The binder covers a surface made largely of loops, together with short stretches of strand and helix, on a HEPN AbiU2-like domain-containing protein from Rhizobium. All structures and effects described here are predicted, and none rests on measurement.

Target sequence: MPKINPVSLPPLEPMKAEVGNGIAAFSQIESFLALLYAQFMHPAPRALSLLSFDAARHIEIKCRMLKVVGQQCLSGHHLSDFEKLMQRVKRKTEMRNKLAHWHVAHWHKNQPVSSVEEIRQMEPRLIPPYFSSGNLDFSPDQPIGMSELKDFSSGCRKLATDLSAFLTGRAFNAD

Starting sequence of the 67-residue minibinder: REITEEDLERIKEAFGIKELKGGKREILIFNSNPDNPDDFVPIRLPKDPKKTNKLLKELLEEVEKSE

Modelled complex:
């Protein structure tokens, strides 16, 4: 006998899809970081540089490697521009880690709830993993809504564009 | 009326509740879509037994409306 669904709530699928869009958009950033690393390592063979960069399994390690070689290769305003880009990458990495580890669920900011009407007011949110902590209070970490997820995806695409422009710009091409 | 043990079982079955009682704090995890086990509604029950019973009565009413 099928289970009853006595409380109708908005579907979670649109938010799950946007989480996927965000992860995909972040992957574009990672691709340009690898190319930037290979450019810094010139004249080392490009394939070897990419293999060594990809051997770092975590984005945080990749970013550390990239910052070290960038600081050796760049100076003046090019170094300043690079460091600003890397700070943006760090912030995107922090958000991407939430996309990877948090849960898409229905949520109400006022807990504990005391009525079915409060349950009906719940909306999709990306929330911290509460099963591992046993704590459903998310006061320090705010649940993430759909507009924030879309802003992350758009921000990732913009950052990827800015990294691409840096890679093909004056830091590497003295005309 | 008072919520019986049988009423609690009806609520648990209808909502797919896994944690109706607890050691530290009682937490309900509703299955918000019976066809997708990944869809859930985490709810912490009120500490006040009167508020908890009121919520349970409202949940039982929703079950009875769906039957």
């Amino acid at each position: 006998m099928p289970k009853i669904n006595p409380v109708s709530l908005p579907p979670l699928e649109p938010m799950k899809a946007e989480v996927g869009n965000g992860i995909a958009a972040f992957s574009q950033i990672e691709s340009f970081l690898a190319l930037l690393y290979a450019q810094f390592m010139h004249p080392a063979p490009r394939a070897l540089s990419l293999l060594s960069f990809d051997a770092a399994r975590h984005i945080e390690i990749k970013c550390r490697m990239l910052k070290v070689v960038g600081q050796q290769c760049l100076s003046g305003h090019h170094l300043s521009d690079f460091e600003k880009l890397m700070q943006r990458v760090k912030r995107k990495t922090e958000m991407r880690n939430k996309l990877a580890h948090w849960h898409v669920a229905h949520w109400h900011k006022n807990q504990p709830v005391s009525s079915v009407e409060e349950i009906r007011q719940m909306e999709p949110r990306l929330i911290p993993p509460y099963f591992s902590s046993g704590n459903l209070d998310f006061s320090p970490d705010q649940p993430i809504g759909m507009s924030e997820l879309k802003d992350f995806s758009s921000g990732c695409r913009k950052l990827a564009t800015d990294l691409s422009a840096f890679l093909t710009g004056r830091a590497f091409n003295a005309d | 009326r008072e919520i019986t043990e049988e009423d609690l079982e009806r609520i648990k079955e209808a909502f797919g509740i896994k944690e109706l009682k607890g050691g530290k704090r009682e937490i309900l995890i509703f299955n918000s879509n019976p066809d997708n086990p990944d869809d859930f509604v985490p709810i912490r029950l009120p500490k006040d037994p009167k508020k908890t019973n009121k919520l349970l009565k409202e949940l039982l009413e929703e079950v009875e409306k769906s039957e």

Binder residues 40 to 44 form a strand that pairs with target H106, while the second helix lies against target S114, S115 and V116. Each variant is built on the working design, the best so far, and compared with it. All substitutions are in the binder.

R25->K alters a loop residue with no steady target contact. It is likely a wash and is not kept. Lysine makes no steady contact either, and it preserves the positive charge.

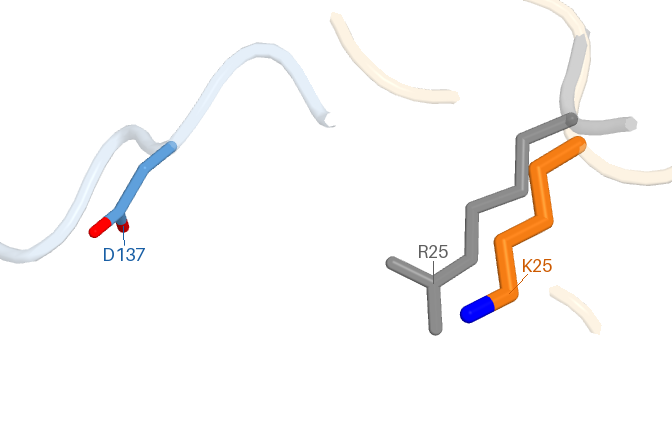
R25->K near target D137, with the old side chain gray, the new one orange and target residues blue. These views use one predicted model apiece and draw its polar contacts as dashes; the text follows the consensus of the predictions, so the two can differ.

F15->I and I27->L change a first-helix residue resting on target P6 and a strand residue touching target L136. This variant is predicted to engage the target about as strongly as the working design, which stands. Binder I15 still reaches P6, suggesting that an aromatic ring is dispensable there, while L27 loses steady contact.

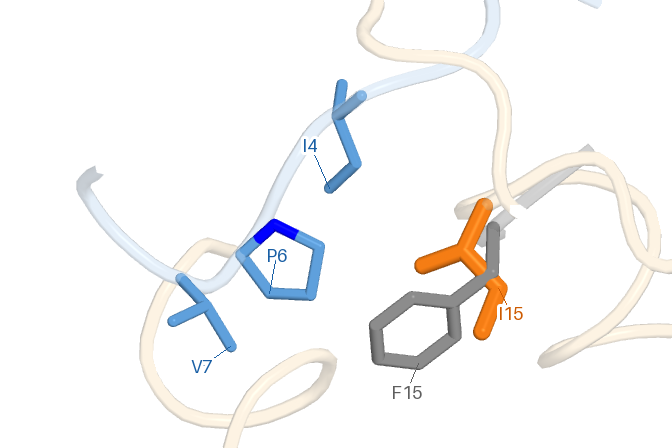
F15->I beside target I4, P6 and V7.

R44->I replaces a strand arginine that touches target P112 and hydrogen-bonds through its backbone to target Q111. As a result, predicted affinity increases, and the variant becomes the working design. The isoleucine sits against target N110, Q111, P112 and L136 and forms a backbone hydrogen bond with target V113. A β-branched, nonpolar side chain probably both steadies the strand and suits the proline and leucine nearby.

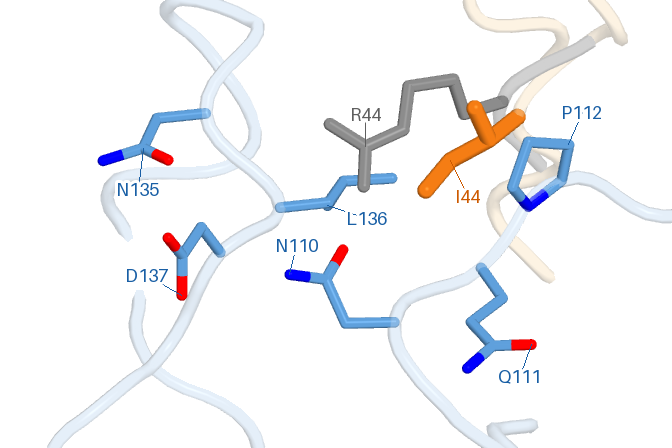
R44->I among target N110, Q111, P112 and L136.

E58->L removes a second-helix glutamate that contacts target S115 and V116 and hydrogen-bonds to the V116 backbone. Computed binding shows a loss relative to the working design, so glutamate stays. Leucine touches only S115, and the bond between binder I44 and target V113 also disappears. The target backbone here seems to want a hydrogen-bond acceptor, which leucine's side chain cannot supply.

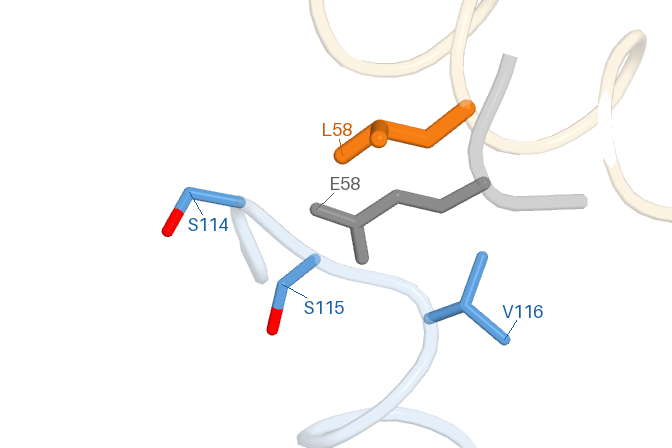
E58->L beside target S114, S115 and V116.

F15->L and F40->Q replace two aromatic residues, the first on target P6 and V7, the second on target H103, A105 and F131. Predicted affinity improves, and both are carried forward. Binder L15 retains P6. Binder Q40 preserves the backbone pairing with target H106 and trades the ring's contacts for packing and a hydrogen bond with target Y130. That polar link may help, but the two substitutions cannot be credited separately.

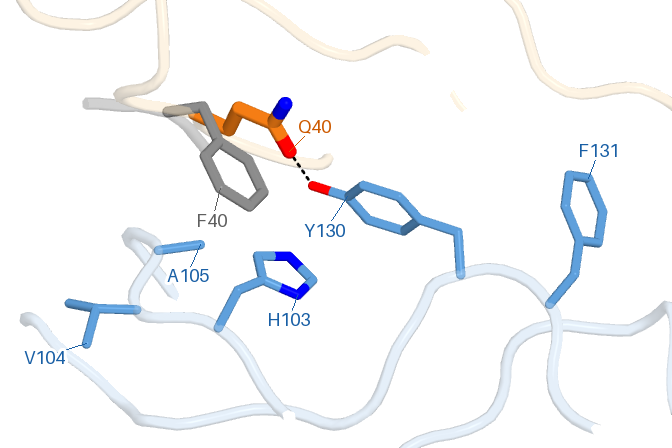
F40->Q near target H103, A105, Y130 and F131.

I43->R and L45->R put arginines in place of a strand residue nestled against target V113, I119 and M122 and a loop residue grazing target P112. The pair is likely a large setback and is discarded. The variant cannot be placed reliably on the target, so its contacts are unknown. Forcing a charge into the nonpolar patch facing position 43 is a plausible cause, though position 45 may contribute.

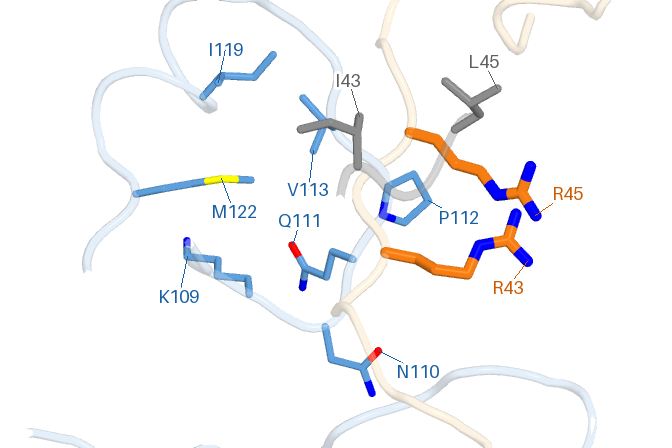
I43->R and L45->R laid onto the earlier design's pose, near target P112, V113, I119 and M122.

F30->M and V41->A change strand residues that contact, respectively, target I119 and target L9, H106 and M122. The variant is predicted to engage the target more strongly and becomes the working design. Binder M30 meets target V7, A41 only brushes the valine's partners, and L15 extends to target N5 and V7. Reduced bulk may let the target's N-terminal loop settle closer, although neither substitution is tested alone.

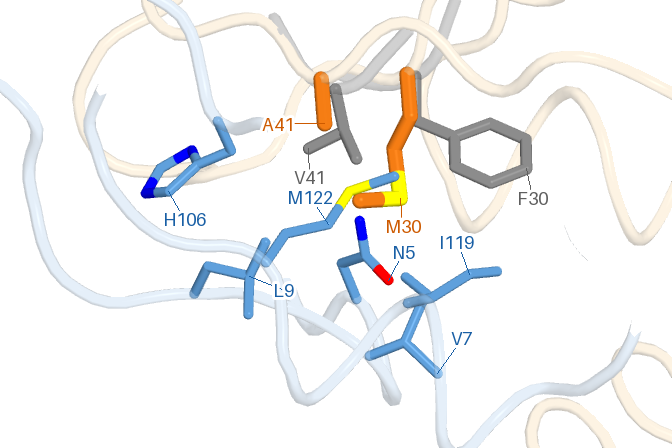
V41->A and F30->M near target V7, L9, H106, I119 and M122.

P42->L replaces a strand proline seated among target A105, W107, Y130 and L136. With this substitution, predicted affinity decreases, and proline is retained. Leucine gains a backbone hydrogen bond with target H106 and touches target W107, F131 and S132, but binder I29 and Q40 lose their links to target Y130. The compact ring apparently fits this recess better, outweighing the extra bond.

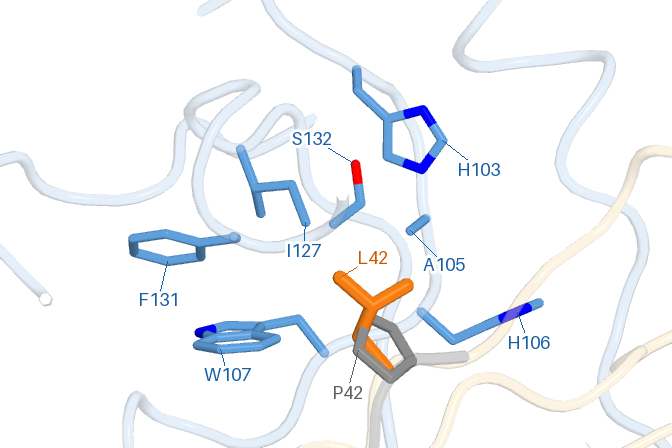
P42->L among target A105, H106, W107, F131 and S132.

N31->Q, at a residue whose backbone hydrogen-bonds to target N5, is combined with P42->L in the same recess. The computed result is a loss in binding, and neither is kept. Binder Q31 preserves the bond, while L42 contacts target W107, I127 and S132 but not A105, Y130 or L136. The leucine could account for the decline by itself.

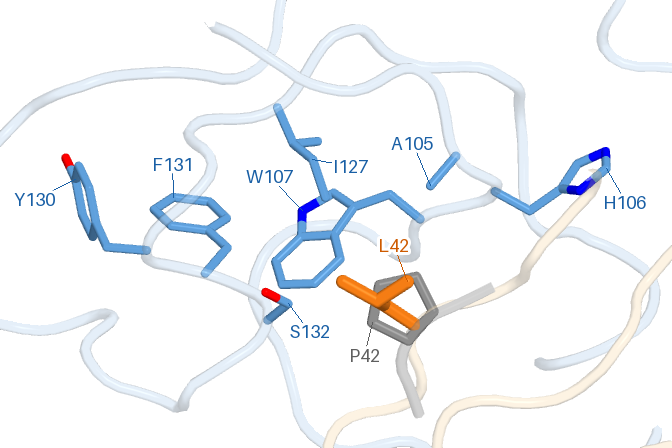
P42->L, from the variant with N31->Q, near target W107, I127, Y130 and S132.

S32->T accompanies P42->L, altering a loop serine that touches and hydrogen-bonds to both target L9 and H106. Expected affinity is reduced, leaving the working design in place. Threonine keeps the H106 bond, but its backbone partner switches from L9 to target N5. Binder L42 retains target Y130 and L136 this time, so losing those contacts cannot fully explain the leucine's cost. The threonine's own effect is unresolved.

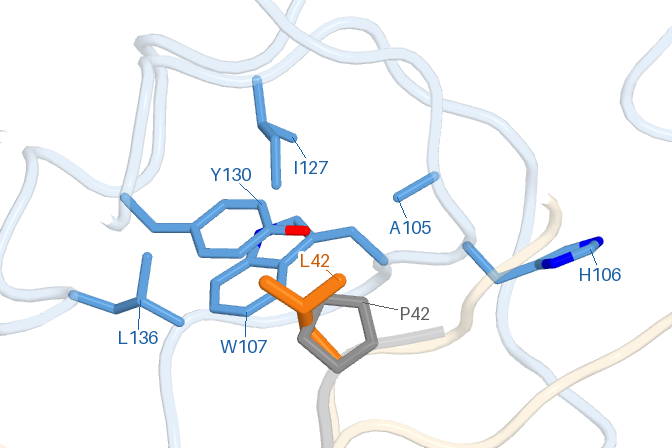
P42->L, from the variant with S32->T, near target W107, I127, Y130 and L136.

D39->N, also paired with P42->L, neutralizes a loop aspartate that forms a salt bridge with target K16 and a hydrogen bond to the target L12 backbone. The combination is likely a setback and is dropped. Asparagine keeps the L12 bond and exchanges the salt bridge for a hydrogen bond to target E13. Binder L42 packs only against target W107 and I127, and its presence obscures the value of the lost charge.

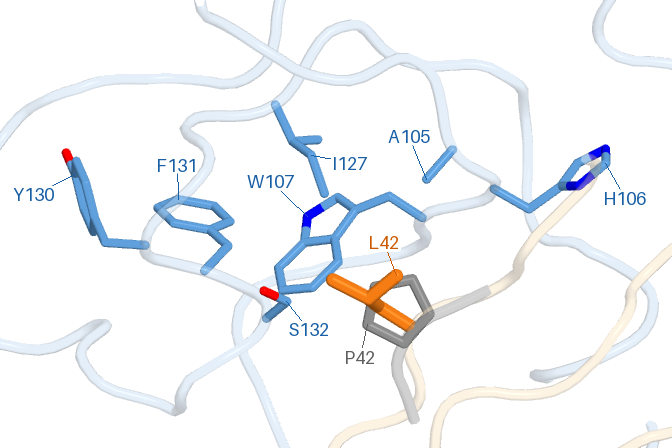
P42->L, from the variant with D39->N, near target H106, W107 and I127.

N31->Q and Q40->F alter the residues hydrogen-bonded to target N5 and to target H106 and Y130. The variant is predicted to bind about as strongly as the working design and is not adopted. Both backbone bonds survive, and the phenylalanine returns to target H103, A105 and F131. Position 40 thus appears to accept either side chain, which cautions against crediting glutamine alone for the earlier gain.

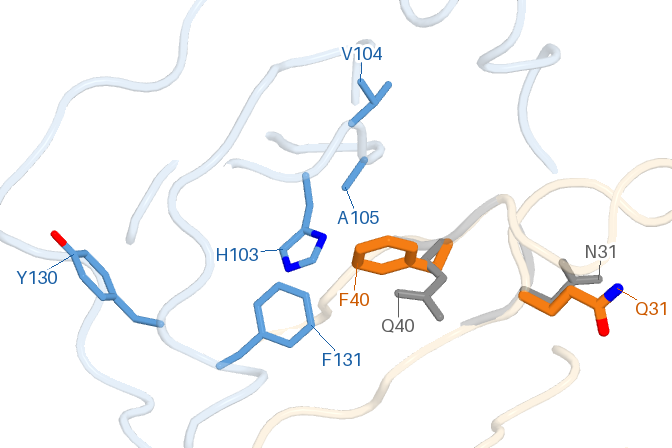
Q40->F, from the variant with N31->Q, near target H103, A105, Y130 and F131.

I27->E and E62->D change the residue on target L136 and a helix glutamate that touches target P6 and V116 and forms a salt bridge with target R120. Predicted affinity falls sharply, and both are rejected. Binder E27 leaves L136 and merely grazes target S133. Binder D62 keeps the salt bridge, but neither it nor E58 packs against V116. A charge at a nonpolar contact and a shortened reach could each be responsible.

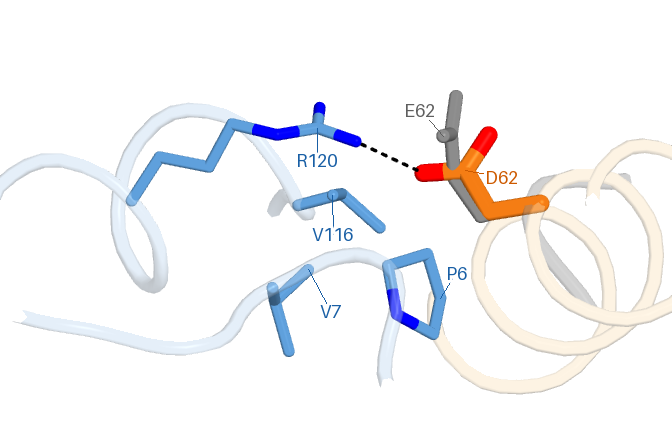
E62->D near target P6, V116 and R120.

D39->F and S66->R enlarge the aspartate paired with target K16 and a helix serine resting on target P6. Modelled binding shows a large loss, so the working design stands. The phenylalanine spreads over target P11, L12, E13 and H106 without the aspartate's polar bonds, and the arginine reaches target I4, N5 and P6. The whole binder shifts, and binder L15 and I27 lose contacts, suggesting that the added bulk disturbs the fit.

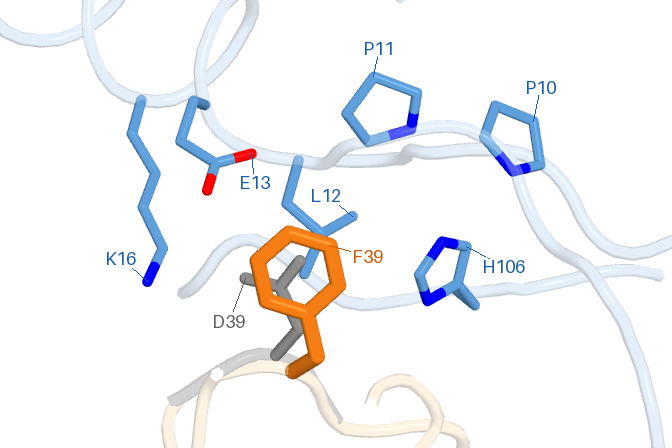
D39->F near target P11, L12, E13, K16 and H106.

A14->S and K21->R affect a helix residue that only skims target I4, N5 and P6 and a loop residue with no steady contact. Predicted affinity is essentially unchanged, and neither is kept. The new side chains remain just as peripheral, which probably explains the tolerance.

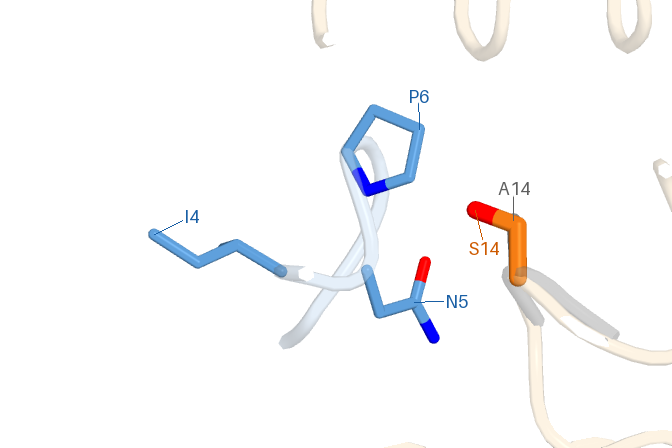
A14->S beside target I4, N5 and P6.

R25->P and L55->F change a loop residue grazing target G134 and a helix residue lying on target V113, S114 and S115. The pair is likely a setback and is not adopted. The proline makes no steady contact. The phenylalanine adds target I119, but binder E58 stops packing against target V116 and binder L59 loses target V7. The ring may nudge the helix, or the proline may constrain its loop.

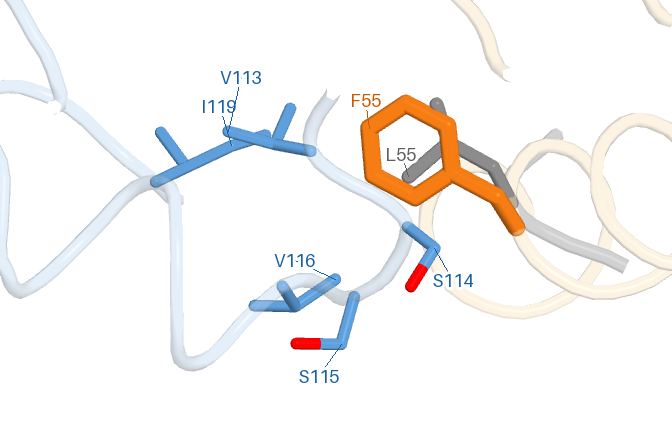
L55->F against target V113, S114, S115 and I119.

The best design carries F15->L, F30->M, F40->Q, V41->A and R44->I. It is predicted to bind far better than the starting design, with a confidently modelled interface.

Final sequence: REITEEDLERIKEALGIKELKGGKREILIMNSNPDNPDDQAPIILPKDPKKTNKLLKELLEEVEKSE

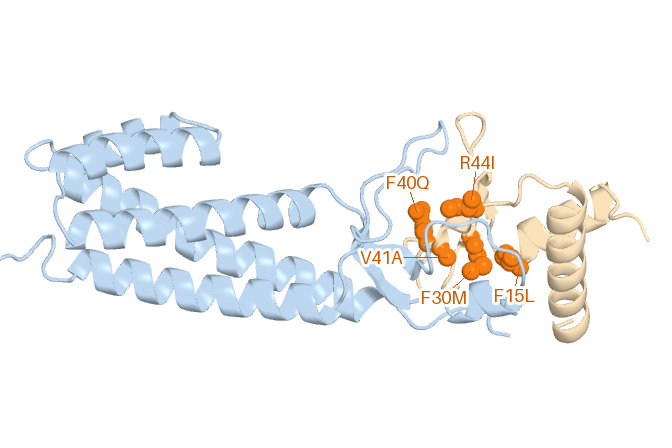
The final complex, with the target pale blue, the binder pale orange and side chains that differ from the start as orange spheres.

The predictions favor a binder strand that pairs with target H106 and V113, presenting proline at 42 toward W107 and Y130, a nonpolar residue at 43 toward I119, and isoleucine at 44 toward P112 and L136. Position 40 appears to take glutamine or phenylalanine. Methionine at 30 with alanine at 41, and a nonpolar residue at 15, suit the target's N-terminal loop. Around this core, the favored design keeps binder E58 on the target V116 backbone, binder E62 paired with target R120, and binder D39 with target K16.

The clearest substitutions to avoid are leucine at 42 and at 58, each predicted to weaken binding on its own. Evidence from paired changes also argues against charges at 27, 43 and 45, a shorter acid at 62, proline at 25, and extra bulk at 39, 55 and 66.